# Antibody recognition of a bacterial DNA-binding protein

The target is a bacterial DNA-binding protein, or possibly one domain of it, and the binder is an antibody Fv. All structures and changes in binding described here come from calculation, and none has been checked by experiment.

Target sequence: MTLQELINMKPRPMRVKVTDAAAIMEVNPRFLQMGLQQGKFPFGCGVEMKEWSYYINTERFIRYMTGQTICSKW

Starting design: VH: EVKLDETGGGLVQPGRPMKLSCVASGFDFSLVTMNWVRQSPEKGLEWVAQIGVEFLGGETYYSDSVKGRFTISRDDSKSSVYLQMNNLRVEDMGIYYCTGGQPFREYWGQGTSVTVSS VL: DVVMTQTPLSLPVSLGDQASISCRSSQSLVDSNGYVYLRWYLQKPGQSPKVLIYKDLLSRSGVPDRFSGSGSGTDFTLKISRVEAEDLGVYFCSQEVYAPQTFGGGTKLEIK

Folding the sequences together gives this model.
Amino acid sequence: MTLQELINMKPRPMRVKVTDAAAIMEVNPRFLQMGLQQGKFPFGCGVEMKEWSYYINTERFIRYMTGQTICSKW
Amino acid sequence: EVKLDETGGGLVQPGRPMKLSCVASGFDFSLVTMNWVRQSPEKGLEWVAQIGVEFLGGETYYSDSVKGRFTISRDDSKSSVYLQMNNLRVEDMGIYYCTGGQPFREYWGQGTSVTVSS
Amino acid sequence: DVVMTQTPLSLPVSLGDQASISCRSSQSLVDSNGYVYLRWYLQKPGQSPKVLIYKDLLSRSGVPDRFSGSGSGTDFTLKISRVEAEDLGVYFCSQEVYAPQTFGGGTKLEIK
């Protein structure tokens, strides 16, 4: 999945799967999971139950990937 | 290969205008927030202006030192970002870089020199 | 505006030594979720700045493992475990938590 494909989805999903987000970011899915566990990303989080569950907010992820929230608060 | 290529700099007298251009290649320009950052010996690196992506509203932001005098714009069909600089002052002198990118992939152009002198 | 203060202004080292560059912000750079938006840049002579590190993460393909960033709150450190000749230049830190983005004054890494 590309960033453009995510932006154009109808309806746009409320959350992004870790595997899809990692592909868009061009990083290893485990890198993204570790970052979510450690609070390194502003677009999502991880919660440890018996196993880790991950949440990635679509709108925040798109703003992050387009540079609107990382380069400034705007 | 990603390239950001700034043009339009040169010598200008105080109070006069100048327009900078930056042409991007090697990435999807329409998905990237673009900035101008300047560098001078006296003030170091200073962020100047930002323009967001059009599908998120294309919002513009300016440093206080240039607000009201400078205008940032973009033309996604030309993969270009511009900086219209009006009423230039000596303190605006420096090397102007266009910058942008996605996370982990921030790119800077080579810069274009702006000299403001009588 | 958030003031970024770098020390030292100049850092002479021998090849193979460890180098440590400090960056201090006038306000905490940690958001409500604990996320830190600090970047490190290197500007080599005659070149534009290039990003090295986004927060605690390596930023660019090809950044050597000898570069690492650490710190939190208002105090941040860039470490170079074994300085090489190609590491010469001026290092800048930058914050992106509060508008506008602001930069440190730079630390010049010099080989003795």

Residues are numbered sequentially along each chain, without an antibody numbering scheme.

In the starting design, the heavy chain lies against helical parts of the target. Heavy-chain Thr33 hydrogen-bonds to the backbone of target Thr66, while its neighbors in space, Val53 and Phe55, pack on that residue. Phe55 also reaches target Ile7 and Ile62, and heavy-chain Leu31 rests on target Leu3. In CDR-H3, Pro103 lies on target Tyr64 and Met65, Phe104 meets target Met25 and Phe41, and Arg105 forms a salt bridge with target Glu26.

The light chain holds the target loop from Lys40 to Pro42 through Tyr35, Tyr37 and a salt bridge from Asp56 to Lys40. Light-chain Leu57 and Tyr98 touch target Phe31 and Lys73, respectively.

Each step tests one substitution against the working design, the best one found up to that point.

## Step 1: heavy-chain Leu56→Pro

Heavy-chain Leu56→Pro is predicted to be deleterious. The leucine, in CDR-H2, only grazes target Arg63, Thr66 and Gln68. The proline variant cannot be placed on the target with confidence, so its contacts are unknown. Proline restricts the backbone and removes an amide hydrogen, which may distort the loop. Leucine stays.

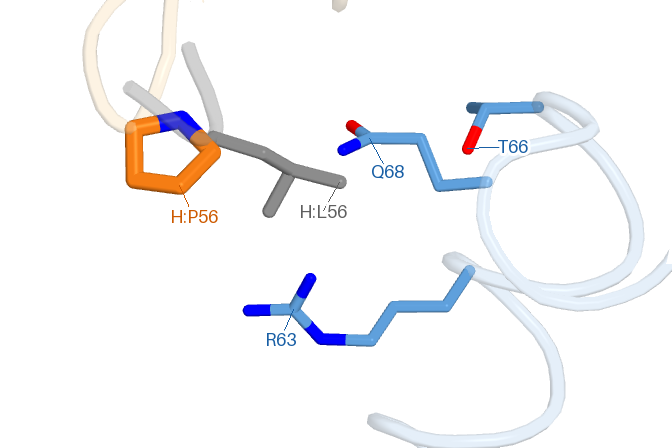
Heavy-chain Leu56→Pro laid onto the earlier pose near target Arg63, Thr66 and Gln68, with the old side chain gray, the new one orange and target residues blue. Here and below, any dashes link polar atoms that lie close in one sampled model; the text goes by what most predictions agree on, which may be fewer bonds.

## Step 2: heavy-chain Phe104→Tyr

Predicted affinity is higher with heavy-chain Phe104→Tyr. The pose shifts, and this CDR-H3 ring leaves target Met25 and Phe41 to pack on target Tyr64. Heavy-chain Gln102 gains a hydrogen bond to the backbone of target Met65, and heavy-chain Leu56 settles on target Ile7. Heavy-chain Phe55 exchanges target Ile7 and Thr66 for Gln4, while heavy-chain Thr33 loses target Gly67.

The added hydroxyl has no evident hydrogen-bond partner, so the benefit probably comes from the new seating as a whole. Tyr104 enters the working design.

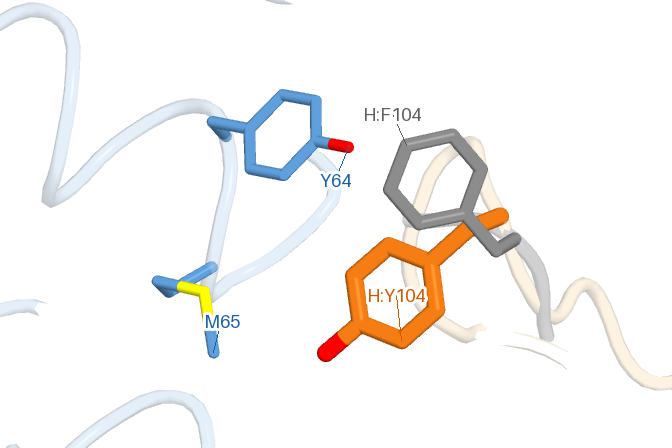
Heavy-chain Phe104→Tyr beside target Tyr64 and Met65, with the old binder laid onto the new pose.

## Step 3: heavy-chain Gly52→Ala

The calculation disfavors heavy-chain Gly52→Ala. This CDR-H2 glycine has no steady contact with the target, and the added methyl only brushes target Gln68. The pose nevertheless moves. Heavy-chain Thr33 gains packing on target Gly67 and a hydrogen bond to Gln68, and heavy-chain Phe55 returns from target Gln4 to Ile7. In exchange, heavy-chain Val53 and Leu56 lose target Thr66 and Ile7, respectively.

Glycine may supply the room or backbone freedom that lets these neighbors pack, and it is retained.

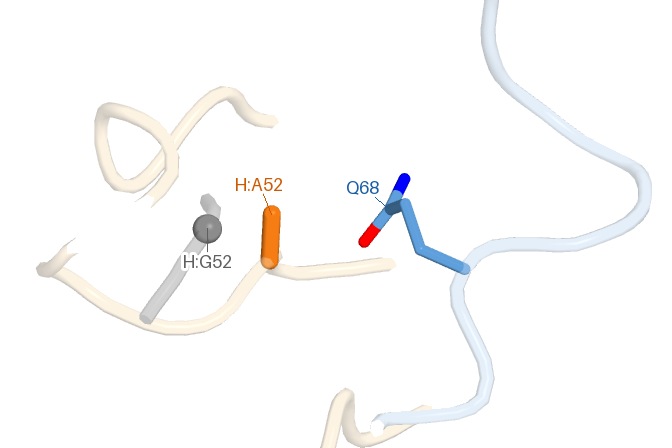
Heavy-chain Gly52→Ala next to target Gln68.

## Step 4: heavy-chain Leu56→Ser

Heavy-chain Leu56→Ser scores below the working design. By now the leucine packs on target Ile7 and Ile62, whereas serine gives up both for a hydrogen bond to target Gln68. Heavy-chain Phe55 moves from target Gln4 onto Ile7 and Thr66. Heavy-chain Val53 loses target Thr66, and light-chain Leu58 loses target Met25.

A small polar group seems a poor replacement for a side chain that covers hydrophobic surface. Leucine is kept, having outscored both proline and serine.

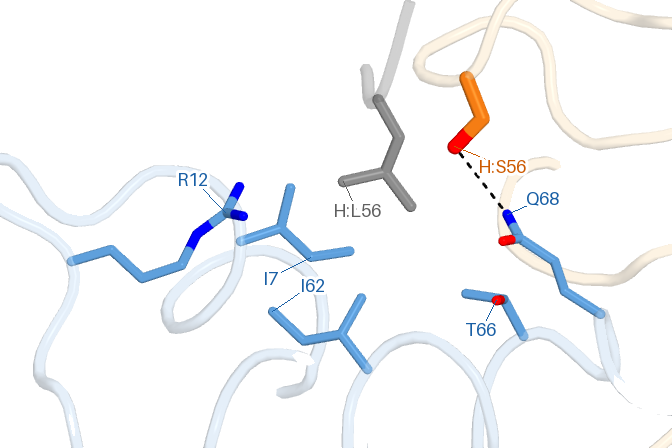
Heavy-chain Leu56→Ser among target Ile7, Arg12, Ile62, Thr66 and Gln68.

## Step 5: light-chain Asp31→Glu

Predicted affinity is lower with light-chain Asp31→Glu. Neither acid makes a steady target contact from this CDR-L1 position. The pose shifts, bringing heavy-chain Thr33 onto target Gly67 and heavy-chain Tyr104 onto target Met25, which light-chain Leu58 leaves. These contacts offer no clear reason for the decline. The substitution is set aside.

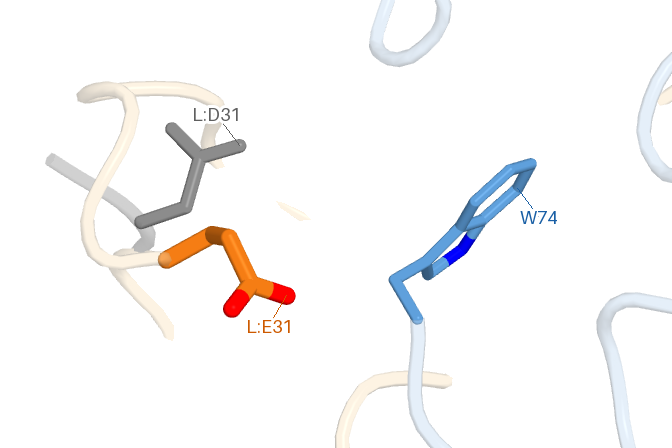
Light-chain Asp31→Glu near target Trp74.

## Step 6: light-chain Tyr98→Gln

Light-chain Tyr98→Gln is predicted to be advantageous. The CDR-L3 tyrosine, which began against target Lys73, has no steady partner in the working design. Glutamine makes only glancing contact with target Ile70, but heavy-chain Tyr61 now packs on target Cys71.

Removing an unengaged ring may let the target's C-terminal loop approach the antibody more closely, an indirect effect. Gln98 is carried forward with heavy-chain Tyr104.

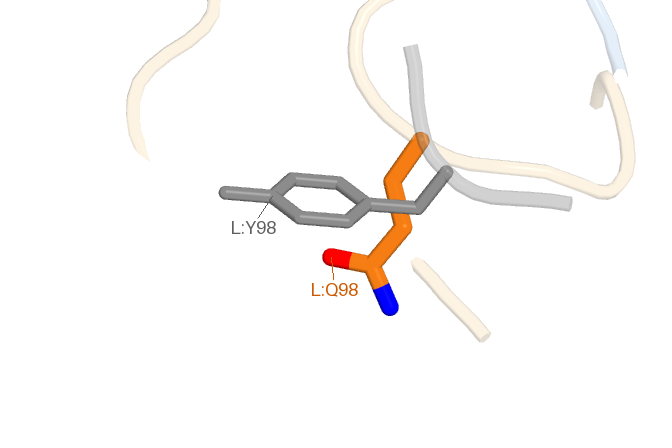
Light-chain Tyr98→Gln, with no target residue close enough to be drawn.

## Step 7: heavy-chain Phe55→Tyr

Heavy-chain Phe55→Tyr is predicted to be neutral. The CDR-H2 ring still packs on Gln4 in the target's N-terminal helix and now hydrogen-bonds to it as well. Heavy-chain Pro103 also gains target Thr69. A new hydrogen bond must repay the cost of displacing water, and this one may merely break even. The working design keeps phenylalanine.

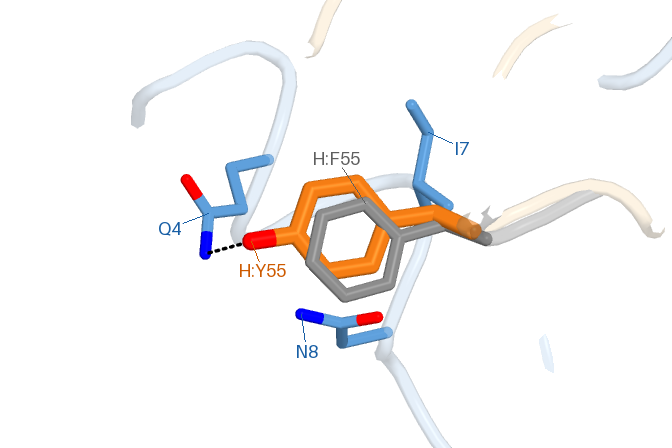
Heavy-chain Phe55→Tyr beside target Gln4, Ile7 and Asn8.

## Step 8: light-chain Asp31→Glu

Tested with light-chain Gln98 in place, light-chain Asp31→Glu scores about level with the working design. The aspartate still has no steady partner, but the longer glutamate now forms a salt bridge with target Arg60. Light-chain Asn33 gains hydrogen bonds to the backbone of target Phe41 and Gly44, and heavy-chain Pro103 packs on target Thr69.

The added contacts bring no net predicted gain, perhaps because they remain exposed to water. The contrast with step 5 suggests that the effect depends on the surrounding sequence and pose. Aspartate remains.

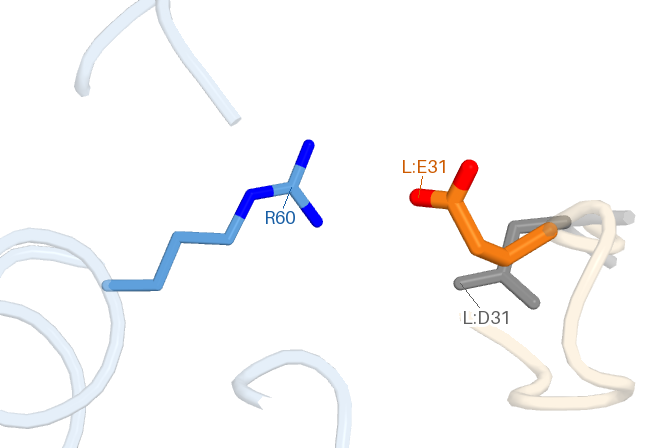
Light-chain Asp31→Glu and target Arg60.

## Step 9: light-chain Tyr35→Trp

Light-chain Tyr35→Trp is predicted to be severely damaging. The CDR-L1 tyrosine lies on target Lys40, Phe41 and Pro42. Tryptophan keeps these contacts and adds target Gly39, but light-chain Tyr37 loses target Pro42 and light-chain Leu58 loses target Met25. Across the interface, heavy-chain Phe55 swings from target Gln4 to Ile7, Ile62 and Thr66.

The larger indole probably crowds a site already filled by tyrosine, so that touching more of the loop means fitting it less well. Tyr35 is retained.

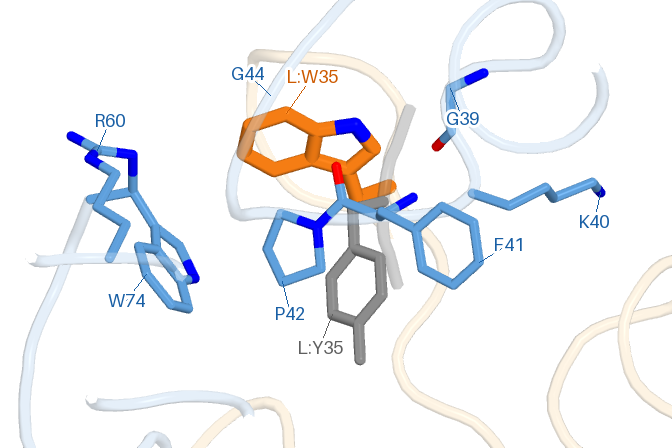
Light-chain Tyr35→Trp with the target segment from Gly39 to Pro42 and nearby Gly44, Arg60 and Trp74.

## Step 10: heavy-chain Tyr104→Leu

With heavy-chain Tyr104→Leu, predicted affinity falls. Tyrosine packs on target Tyr64, which the shorter, branched leucine scarcely reaches. Light-chain Leu58 also loses target Met25 and Phe41.

Since tyrosine also outscores phenylalanine, hydrophobicity alone is unlikely to be what this position needs. The reach of a flat ring with a polar tip appears to suit it, and Tyr104 stays.

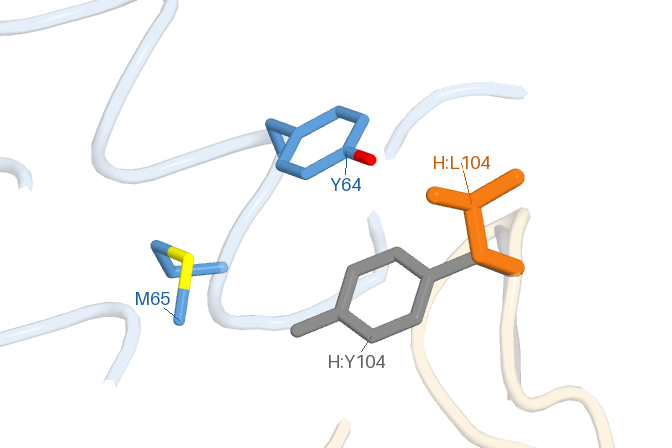
Heavy-chain Tyr104→Leu beside target Tyr64 and Met65.

## Step 11: light-chain Leu58→Asn

Light-chain Leu58→Asn is predicted to be tolerated, with little change either way. The CDR-L2 leucine packs on target Met25, Val27, Phe31 and Phe41, while asparagine holds none of them steadily. This hydrophobic contact apparently contributes less than its extent suggests, so its disruption in other steps is a weak explanation for those outcomes. The working design is unchanged.

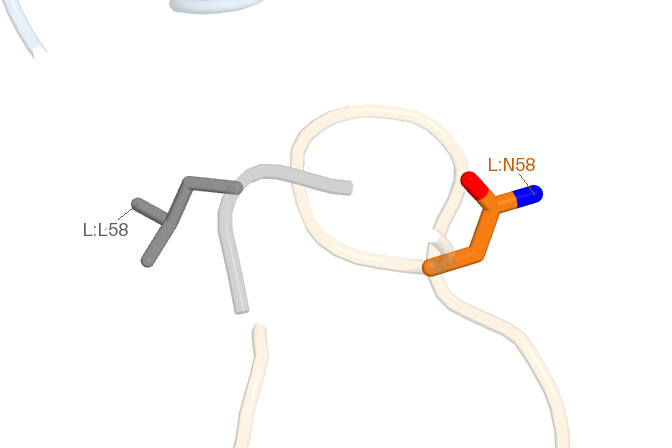
Light-chain Leu58→Asn, with the old binder laid onto the new pose and no target residue near enough to be drawn.

## Step 12: light-chain Arg60→Val

Light-chain Arg60→Val is disfavored by the calculation. The arginine, in the CDR-L2 region, has no steady target contact, whereas valine packs on target Phe31. Heavy-chain Thr33, Phe55 and Tyr104 gain target Gly67, Ile7 and Met25, respectively. However, heavy-chain Tyr61 leaves target Cys71, light-chain Tyr37 leaves target Pro42, and light-chain Leu58 leaves target Met25.

The loosened hold on the target's loops may outweigh the new packing, although removal of the charge could also matter. Arginine is kept.

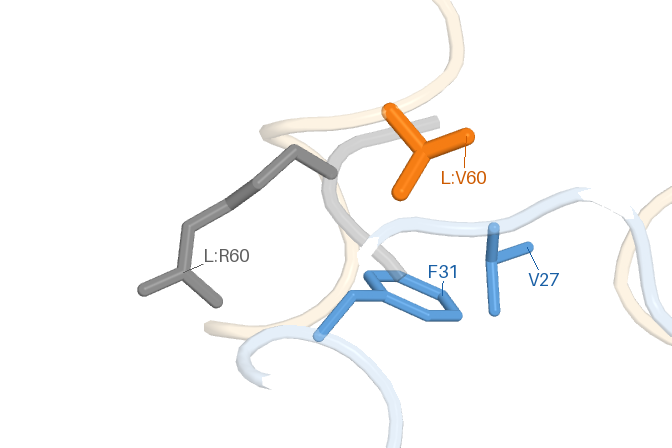
Light-chain Arg60→Val near target Val27 and Phe31, with the old binder laid onto the new pose.

## Step 13: light-chain Arg39→Lys

Predicted affinity is essentially unchanged by light-chain Arg39→Lys. Neither side chain engages the target steadily from the end of CDR-L1, and the only contact lost is between heavy-chain Leu31 and target Gln4. Preserving the positive charge at a position without a partner plausibly disturbs little. The substitution is not adopted.

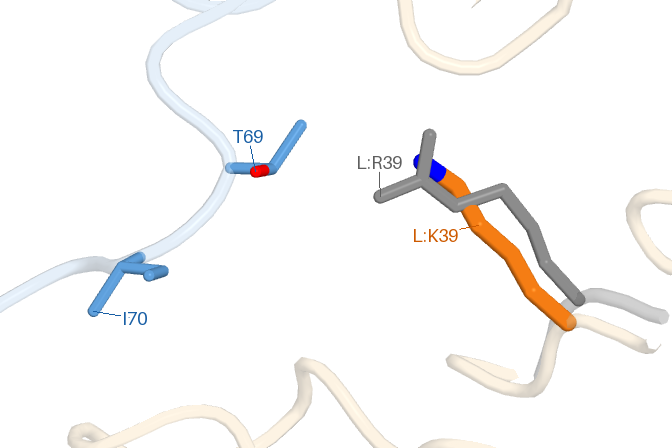
Light-chain Arg39→Lys near target Thr69 and Ile70.

## Step 14: light-chain Asp56→Ala

Light-chain Asp56→Ala is predicted to be deleterious. The CDR-L2 aspartate no longer holds its original salt bridge to target Lys40, and alanine just skims that lysine. Elsewhere, heavy-chain Leu31, heavy-chain Tyr61 and light-chain Leu58 lose target Gln4, Cys71 and Met25, respectively.

An acid near a lysine can be attractive without a fixed pairing, or it may help shape its own loop. The contacts do not settle the cause. Asp56 remains.

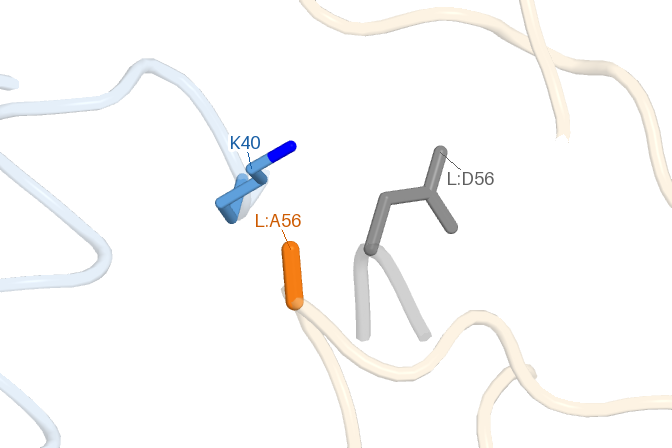
Light-chain Asp56→Ala beside target Lys40.

## Step 15: heavy-chain Leu31→Tyr

Heavy-chain Leu31→Tyr scores below the working design. The CDR-H1 leucine packs on target Leu3 and Gln4. Tyrosine keeps Gln4 and adds a hydrogen bond to it, but gives up Leu3. Heavy-chain Phe55 and Pro103 gain target Ile7 and Thr69, respectively, and light-chain Leu58 loses target Phe41.

The leucine-to-leucine fit is probably worth more than the polar contact that replaces it. Leu31 is retained.

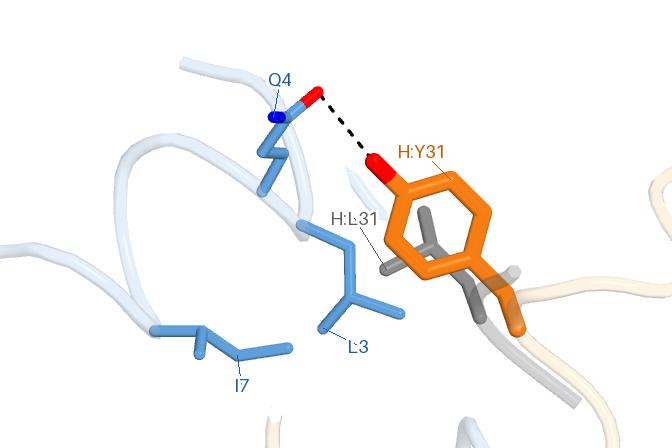
Heavy-chain Leu31→Tyr against target Leu3, Gln4 and Ile7.

## Step 16: heavy-chain Phe55→Asp

The calculation favors heavy-chain Phe55→Asp. Packing of the ring on target Gln4 gives way to a hydrogen bond with the same residue, and no other contact changes.

Tyrosine also bonded to Gln4, without predicted benefit, so the bond alone is an insufficient explanation. A compact carboxylate may be a stronger acceptor, and it avoids holding a bulky ring against a polar surface. Asp55 joins the working design.

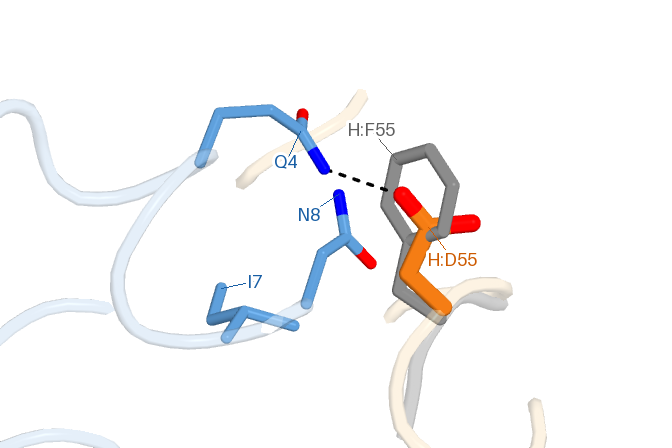
Heavy-chain Phe55→Asp beside target Gln4, Ile7 and Asn8.

## The final design

The best design overall combines heavy-chain Phe55→Asp + heavy-chain Phe104→Tyr + light-chain Tyr98→Gln. Its predicted affinity is much higher than that of the starting design, and its interface is modelled with confidence.

Final design: VH: EVKLDETGGGLVQPGRPMKLSCVASGFDFSLVTMNWVRQSPEKGLEWVAQIGVEDLGGETYYSDSVKGRFTISRDDSKSSVYLQMNNLRVEDMGIYYCTGGQPYREYWGQGTSVTVSS VL: DVVMTQTPLSLPVSLGDQASISCRSSQSLVDSNGYVYLRWYLQKPGQSPKVLIYKDLLSRSGVPDRFSGSGSGTDFTLKISRVEAEDLGVYFCSQEVQAPQTFGGGTKLEIK

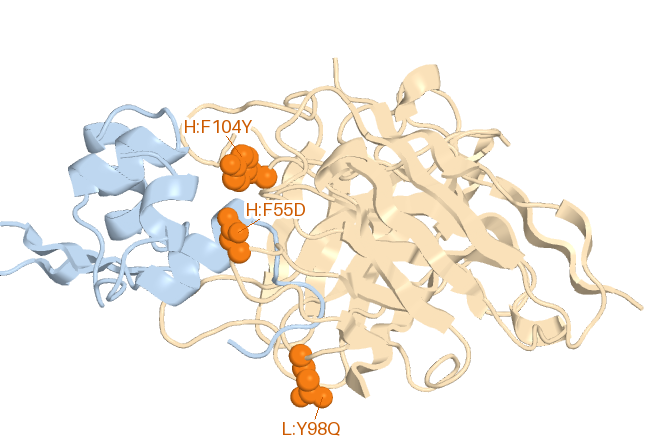
The whole final complex, with the target pale blue, the binder pale orange and the side chains that differ from the start as orange spheres.

## What this target wants from a binder

On the target's helices, the predictions favor aliphatic side chains against hydrophobic ones: heavy-chain Leu31 on target Leu3, and heavy-chain Leu56 on target Ile7 and Ile62. Target Gln4 is best met by a small acid at heavy-chain 55, and target Tyr64 and Met65 by tyrosine at heavy-chain 104. Glycine is preferred to alanine at heavy-chain 52. Heavy-chain Thr33 and Gln102 bond to the backbone of target Thr66 and Met65, although neither was varied.

On the target's loops, the predictions favor tyrosine at light-chain 35, lying along target Lys40 to Pro42 with support from light-chain Tyr37. Glutamine is preferred to tyrosine at light-chain 98, while light-chain Glu96 and Gln101 and heavy-chain Trp47 engage target Thr69 to Cys71. Light-chain Asp56 and Arg60 appear worth keeping even without steady contacts, whereas light-chain 39 and 58 tolerate the replacements tried.

The calculations argue most strongly against tryptophan at light-chain 35. They also disfavor proline or serine at heavy-chain 56, leucine at heavy-chain 104 and tyrosine at heavy-chain 31. An extra hydrogen bond or salt bridge is no guarantee of higher predicted affinity here, particularly when it costs existing hydrophobic packing on the target's N-terminal helix.